The starting design is a nanobody of 123 residues, and the modelling finds no reliable way to seat it on its target, an Ssb-like OB-fold single-stranded DNA binding protein from the TACK group of archaea. All structures and binding effects here are computed rather than measured, however plausible they look.

Target sequence: MYGQGKKPMKLNDLRPGMEHVNLRVKLVSLEEPREVETSYGITHVLVEGLVEDDSGKMGLTVWNERIEQLGRVKVGENVELKDCFVTSFKGVLSVNVGRDSEISTSDSANES

Starting nanobody: EVQLLESGGGEVQPGGSLRLSCAASGFSLSKYQTFWYRQAPGKQREWVSTILPDGSIWYAESVKGRFTISRDNAKNTLYLQMSSLRAEDTAVYYCATSISDDGSPSPGGRIYWGQGTLVTVKP

Computed backbone of the complex, before any changes:
């Protein structure tokens, strides 16, 4: 029952398939937005990035309308990721900020 | 179109065993991560197990050592072998996949679900 409990999760605790994951991480990098097109002609937009905490680093993917929430944060800040899900693609894990997720500035943005 | 159809649920006594199946169509199980989840009445859905394309496997702590996920690529079918069943394993079990139309991660954070199969472990 990872990410659905009351304790904060660390990146190295994440497993593919976990839902409702809440994290406090440092936003390490963000790439330029990319479009991907489905075989049915539907376009999705994503931003890929990297996050880290004291347990490690992990990929970040921010989907579609959630990309607007990146305007609330800056690279180098501690951020809170709420209600995310974890997937793997070619063996690489990613925290996904999707339809029901939220990105916000951490209340304890000082990370000395 | 992505479709997932679970079967194999039923009633068992404590300590018993069941094997669940999930017939997949519209995508290849060997190319995408696939999952089992369960939802007991009145409770939040919980993750049970994951199998990745490269064969890596993960289990929730509550089922580790009692459940085994596997797949048969020729039949495009995902399995969950359950043993040493307990009353708290009573739930509707769902298979799921995270896939986009073009094979990338599911757009917008969506996971595709089957309709579920009920497992009841009698008190």
């Amino acid at each position: 029952m990872y990410g659905q409990g009351k304790k904060p999760m660390k990146l190295n605790d994440l497993r593919p398939g976990m839902e409702h994951v809440n994290l406090r991480v440092k936003l390490v990098s963000l790439e330029e937005p990319r479009e991907v097109e489905t075989s049915y002609g539907i376009t999705h937009v994503l931003v890929e990035g990297l996050v880290e905490d004291d347990s490690g680093k992990m990929g970040l993917t921010v989907w579609n309308e959630r990309i607007e929430q990146l305007g609330r944060v800056k690279v180098g800040e501690n951020v809170e990721l709420k209600d995310c899900f974890v997937t793997s693609f070619k063996g690489v894990l990613s925290v996904n900020v999707g339809r029901d997720s939220e990105i916000s500035t951490s209340d304890s943005a000082n990370e000395s | 179109e992505v479709q997932l159809l679970e079967s194999g649920g039923g009633e068992v006594q404590p300590g018993g065993s069941l094997r669940l199946s999930c017939a997949a169509s519209g995508f290849s199980l060997s190319k995408y991560q696939t999952f089992w989840y369960r939802q007991a009445p009145g409770k939040q859905r919980e993750w049970v197990s994951t199998i990745l394309p490269d064969g890596s496997i993960w289990y929730a702590e509550s089922v580790k050592g009692r459940f085994t996920i596997s797949r048969d690529n020729a039949k495009n079918t995902l399995y969950l072998q359950m043993s040493s069943l307990r009353a708290e394993d009573t739930a509707v079990y769902y298979c799921a996949t995270s896939i986009s139309d073009d094979g990338s991660p599911s757009p917008g954070g969506r996971i595709y679900w089957g309709q579920g199969t009920l497992v009841t472990v009698k008190p």

Residues are numbered sequentially along each chain, not by an antibody scheme.

## Round 1: L52F/P105A

The double replacement L52F/P105A scores below the starting design. It enlarges a hydrophobic side chain in CDR2 and removes a backbone-restraining proline from CDR3. Neither design has a dependable placement, so contacts cannot explain the result or apportion it between the two changes. The starting design stays.

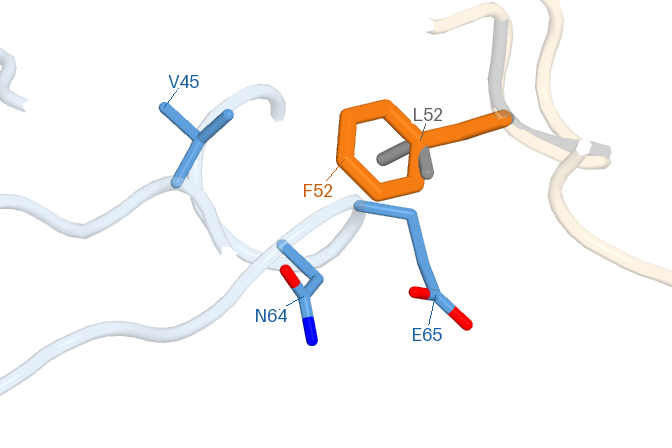
L52F near target Val45, Asn64 and Glu65, with the old binder laid onto the new pose; in close-ups the old side chain is gray, the new one orange and target residues blue. These views use one predicted model apiece and draw its polar contacts as dashes; the description keeps to bonds found in a majority of the models.

## Round 2: W58R

W58R, in CDR2, is computed to be unfavorable relative to the start and is dropped. A broad aromatic ring gives way to a flexible, positively charged chain. The binding mode is uncertain both before and after, so no particular contact accounts for the decline.

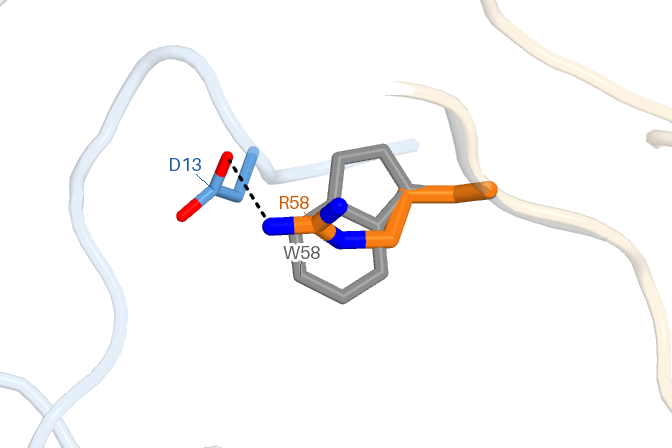
W58R near target Asp13, with the old binder laid onto the new pose.

## Round 3: W58Y/G108Q

With W58Y/G108Q, predicted affinity increases over the start, and this becomes the best design so far. The nanobody now adopts a defined pose, in which Tyr58 of CDR2 rests against target Arg15 and Pro16. A tyrosine ring suits such a loop, offering a flat face to proline and to the long arginine side chain.

Gln108 in CDR3 makes no persistent contact with the target. That makes Tyr58 the tempting explanation, but replacing a glycine can also restrict a loop's shape, so neither change can take the credit alone.

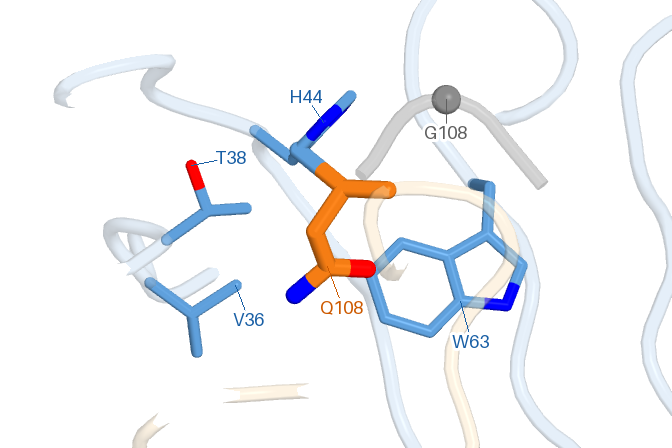
G108Q with target Val36, Thr38, His44 and Trp63, the old binder laid onto the new pose.

## Round 4: D101T/D102N

D101T/D102N scores about level with the best design so far and is not carried forward. In CDR3, Asp101 lies against target Thr38 and Ser39 and hydrogen-bonds to the Ser39 backbone. Thr101 still meets Thr38 and bonds to the backbones of target Glu37 and Ser39. Binder position 102 stays peripheral, grazing target Val36 as aspartate and Phe89 as asparagine. The negative charges therefore seem dispensable, perhaps because a neutral polar residue can also engage the backbone.

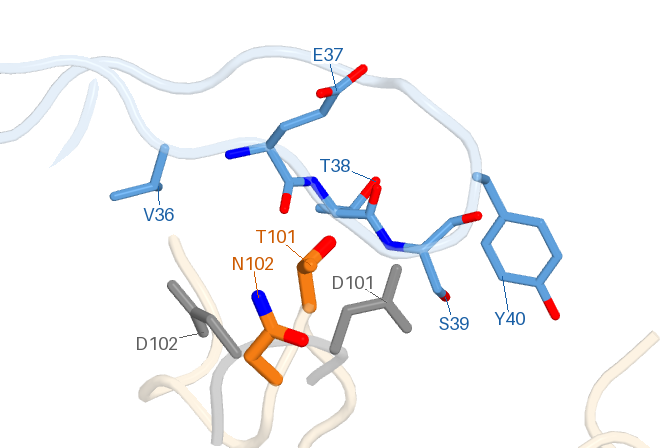
D101T/D102N beside target Val36, Glu37, Thr38, Ser39 and Tyr40.

## Round 5: Y58D

The Y58D variant is expected to be a much weaker binder than the best design so far. The ring that covers target Arg15 and Pro16 is gone, and the pose becomes uncertain. An acid near an arginine may look attractive, but the result suggests that this site depends on packing surface, of which aspartate has little. Tyr58 stays.

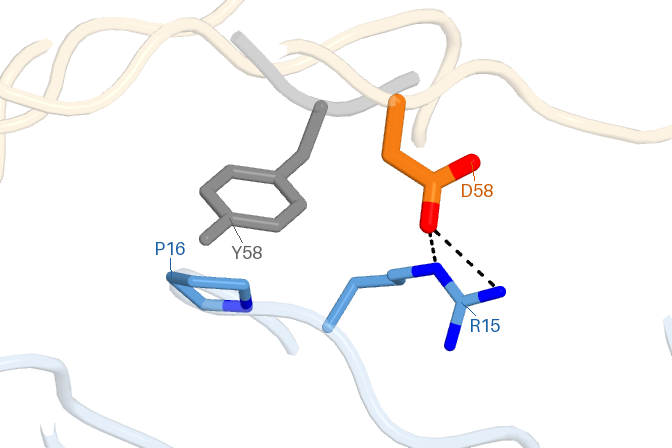
Y58D beside target Arg15 and Pro16.

## Round 6: Q33L

Q33L is predicted to be very harmful, and the best design so far is unchanged. Gln33 in CDR1 hydrogen-bonds to the backbone of target Ser88, whereas the leucine variant cannot be placed reliably. Leucine has similar bulk but no amide, so it may leave a polar backbone group covered and without a partner.

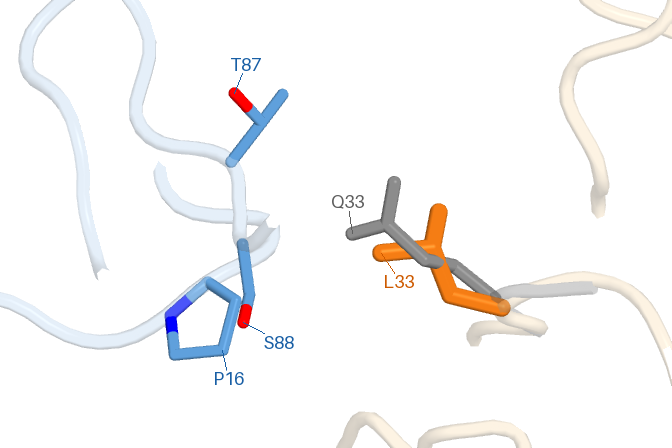
Q33L with target Pro16, Thr87 and Ser88, the variant laid onto the earlier design's pose.

## Round 7: Y58N/S106N

Predicted affinity decreases sharply with Y58N/S106N, and the pair is discarded. Beforehand, binder Tyr58 leans on target Arg15 and Pro16, while Ser106 in CDR3 only brushes target Trp63. Afterwards there is no trustworthy pose. Loss of the ring is the likelier cause, given round 5, although an effect of Asn106 cannot be excluded.

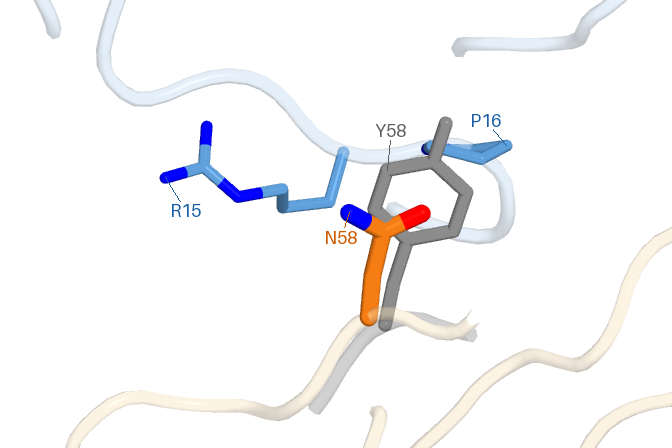
Y58N beside target Arg15 and Pro16.

## Round 8: S98L

S98L is computed to be favorable and joins W58Y/G108Q in the best design so far. Ser98 in CDR3 has no lasting contact with the target, but Leu98 reaches target Thr87. Threonine carries a methyl group as well as a hydroxyl, so it can pack against a hydrophobic neighbor. The gain plausibly comes from filling space that serine leaves open, without giving up an existing target contact.

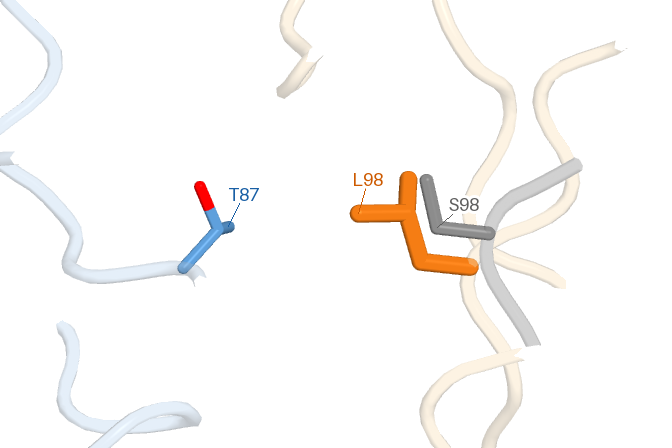
S98L beside target Thr87.

## Round 9: T50L

T50L scores far below the best design so far and is set aside. Thr50 in CDR2 both touches target Pro16 and hydrogen-bonds to its backbone. With leucine, the nanobody loses its defined placement. Unlike in round 8, leucine here displaces a residue that is already engaged, and the missing hydroxyl, the added bulk or both may be responsible.

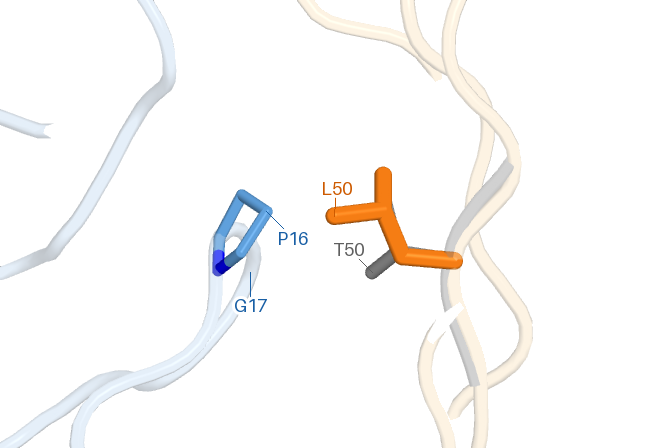
T50L with target Pro16 and Gly17, the variant laid onto the earlier design's pose.

## Round 10: F35S

F35S is predicted to be harmless but brings no advantage, so Phe35 stays. This CDR1 ring lies over target Gly17, which serine only just reaches. Nearby contacts adjust: binder Tyr37 picks up packing against Gly17, and binder Gln33 shifts its packing from target Ser88 to Pro16. These adjustments may compensate for the missing ring, a reminder that a visible contact need not be essential.

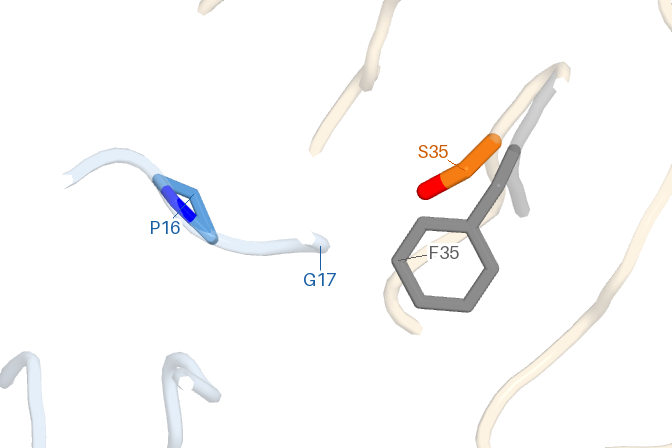
F35S beside target Pro16 and Gly17.

## Round 11: L52G/D102N

L52G/D102N is computed to be strongly unfavorable and is not kept. In the best design so far, binder Leu52 spans target Pro16 and Ser88, while binder Asp102 makes only glancing contact with target Phe89. The variant has no settled binding mode. Since D102N is tolerated alongside D101T in round 4, suspicion falls on the lost leucine, though this pair cannot establish that.

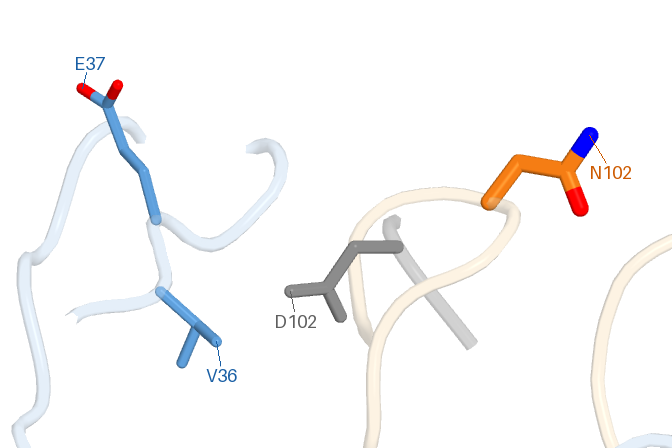
D102N beside target Val36 and Glu37.

## Round 12: Y58D

Y58D, now made in the design carrying Leu98, again causes a large decrease in predicted affinity. Tyrosine's packing against target Arg15 and Pro16 gives way to an unresolved pose. The added contact from Leu98 apparently cannot make up for the ring, and Tyr58 is retained.

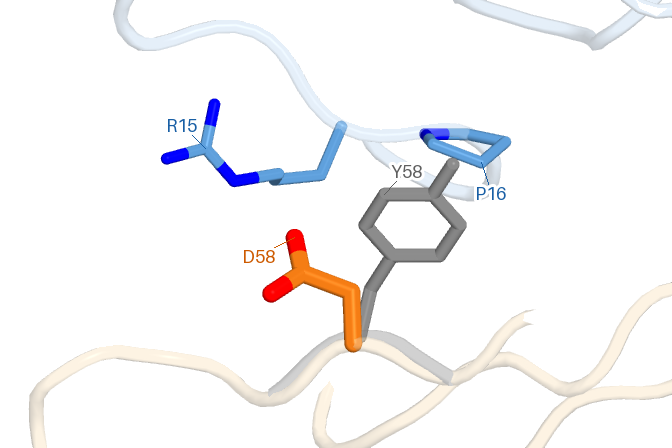
Y58D with target Arg15 and Pro16, the variant laid onto the earlier design's pose.

## Round 13: L52G

L52G alone is expected to give a far weaker binder than the best design so far, so Leu52 remains. Glycine removes the side chain that bridges target Pro16 and Ser88, and no convincing placement survives. Lost packing is a likely reason, possibly compounded by a more flexible CDR2. This replacement is enough to produce a drop like that of round 11 without D102N.

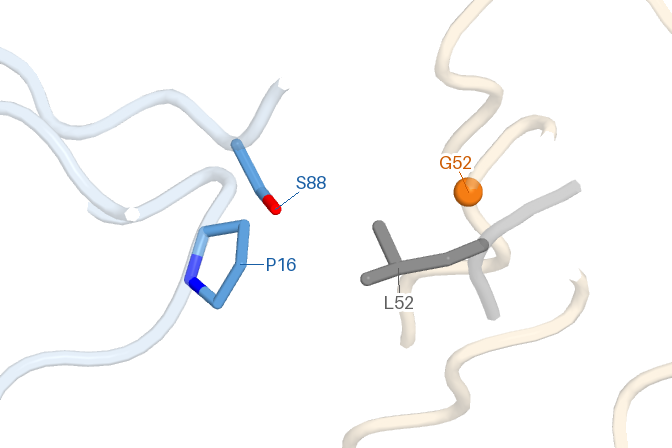
L52G beside target Pro16 and Ser88.

## Round 14: S104A

S104A leaves predicted affinity essentially unchanged and is not adopted. Ser104 in CDR3 skims target Phe89, whereas alanine sits against target Val36. Binder Gln33 also gains contact with target Thr87, and binder Pro105 with target Leu46. The contacts do not explain why this extra packing brings no benefit.

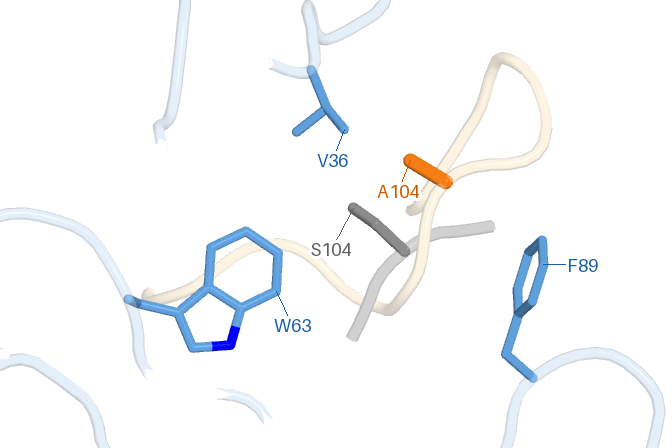
S104A with target Val36, Trp63 and Phe89.

## Round 15: Q108P

Q108P is predicted to be helpful, and the variant becomes the best design so far. Where Gln108 has no stable partner on the target, Pro108 nestles against target Trp63 and Phe85. Binder Gln33 also gains packing with target Thr87. Proline's ring pairs well with aromatic faces, and its restricted backbone may help hold CDR3 in a suitable shape. Either effect could underlie the gain.

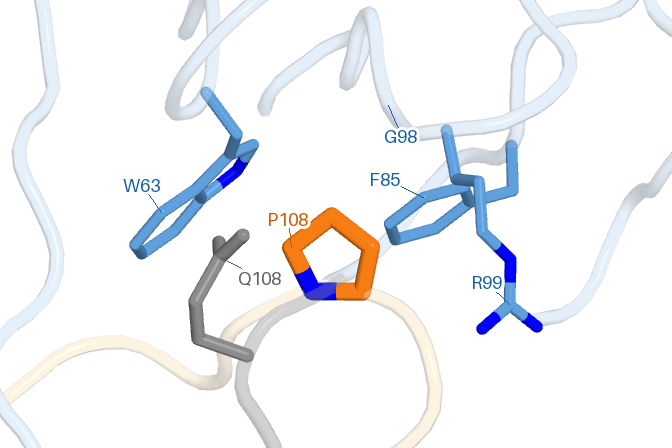
Q108P with target Trp63, Phe85, Gly98 and Arg99, the old binder laid onto the new pose.

## Round 16: L52H

L52H scores far below the best design so far and is rejected. Leucine fits against target Pro16 and Ser88, but the histidine variant has no clear pose. Histidine supplies bulk, yet it is flat and more polar. Taken with the glycine result, this suggests a need for leucine's branched, nonpolar shape. L52F in round 1 is consistent with that reading, although it comes paired with P105A.

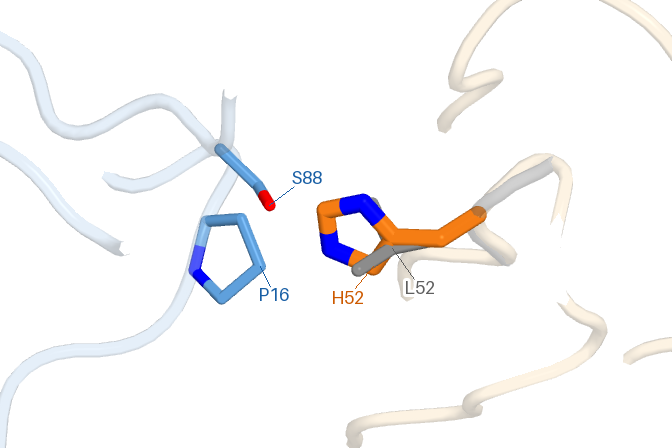
L52H with target Pro16 and Ser88, the variant laid onto the earlier design's pose.

## The final design and what the target wants

The best design overall comes from round 15 and differs from the start by W58Y/S98L/G108P. It scores far above the start, and its interface is predicted with moderate confidence.

Final nanobody: EVQLLESGGGEVQPGGSLRLSCAASGFSLSKYQTFWYRQAPGKQREWVSTILPDGSIYYAESVKGRFTISRDNAKNTLYLQMSSLRAEDTAVYYCATLISDDGSPSPPGRIYWGQGTLVTVKP

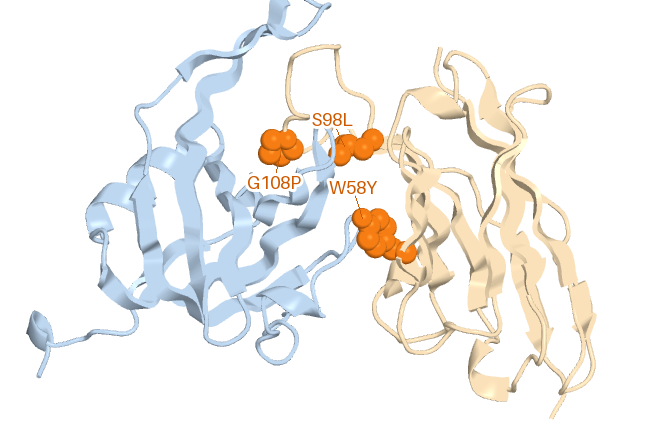
The whole final complex, with the target pale blue, the binder pale orange and the side chains that differ from the start as orange spheres.

The predictions favor a binder that closely fits the target loop around Pro16 and the strand bearing Thr87 and Ser88. On the nanobody, this means a tyrosine ring at 58 against target Arg15 and Pro16, an aliphatic leucine at 52 across Pro16 and Ser88, and a leucine at 98 to reach Thr87. It also means polar residues where the target offers backbone hydrogen bonds, with binder Thr50 meeting Pro16 and binder Gln33 meeting Ser88. Framework residues Tyr37, Gln44, Arg45 and Trp47 extend the modelled interface, including a salt bridge from Arg45 to target Glu19, but their importance is untested.

In CDR3, the predictions favor proline at 108 against target Trp63 and Phe85. Binder Pro105 and Pro107 also gather around Trp63, reaching target Phe89 and His44 respectively, though neither is varied alone. Binder positions 35, 101, 102 and 104 accept the replacements tried without improving.

The changes to avoid, according to the predictions, are charged or small polar residues at 58, glycine or histidine at 52, and leucine in place of the hydrogen-bonding residues at 33 and 50.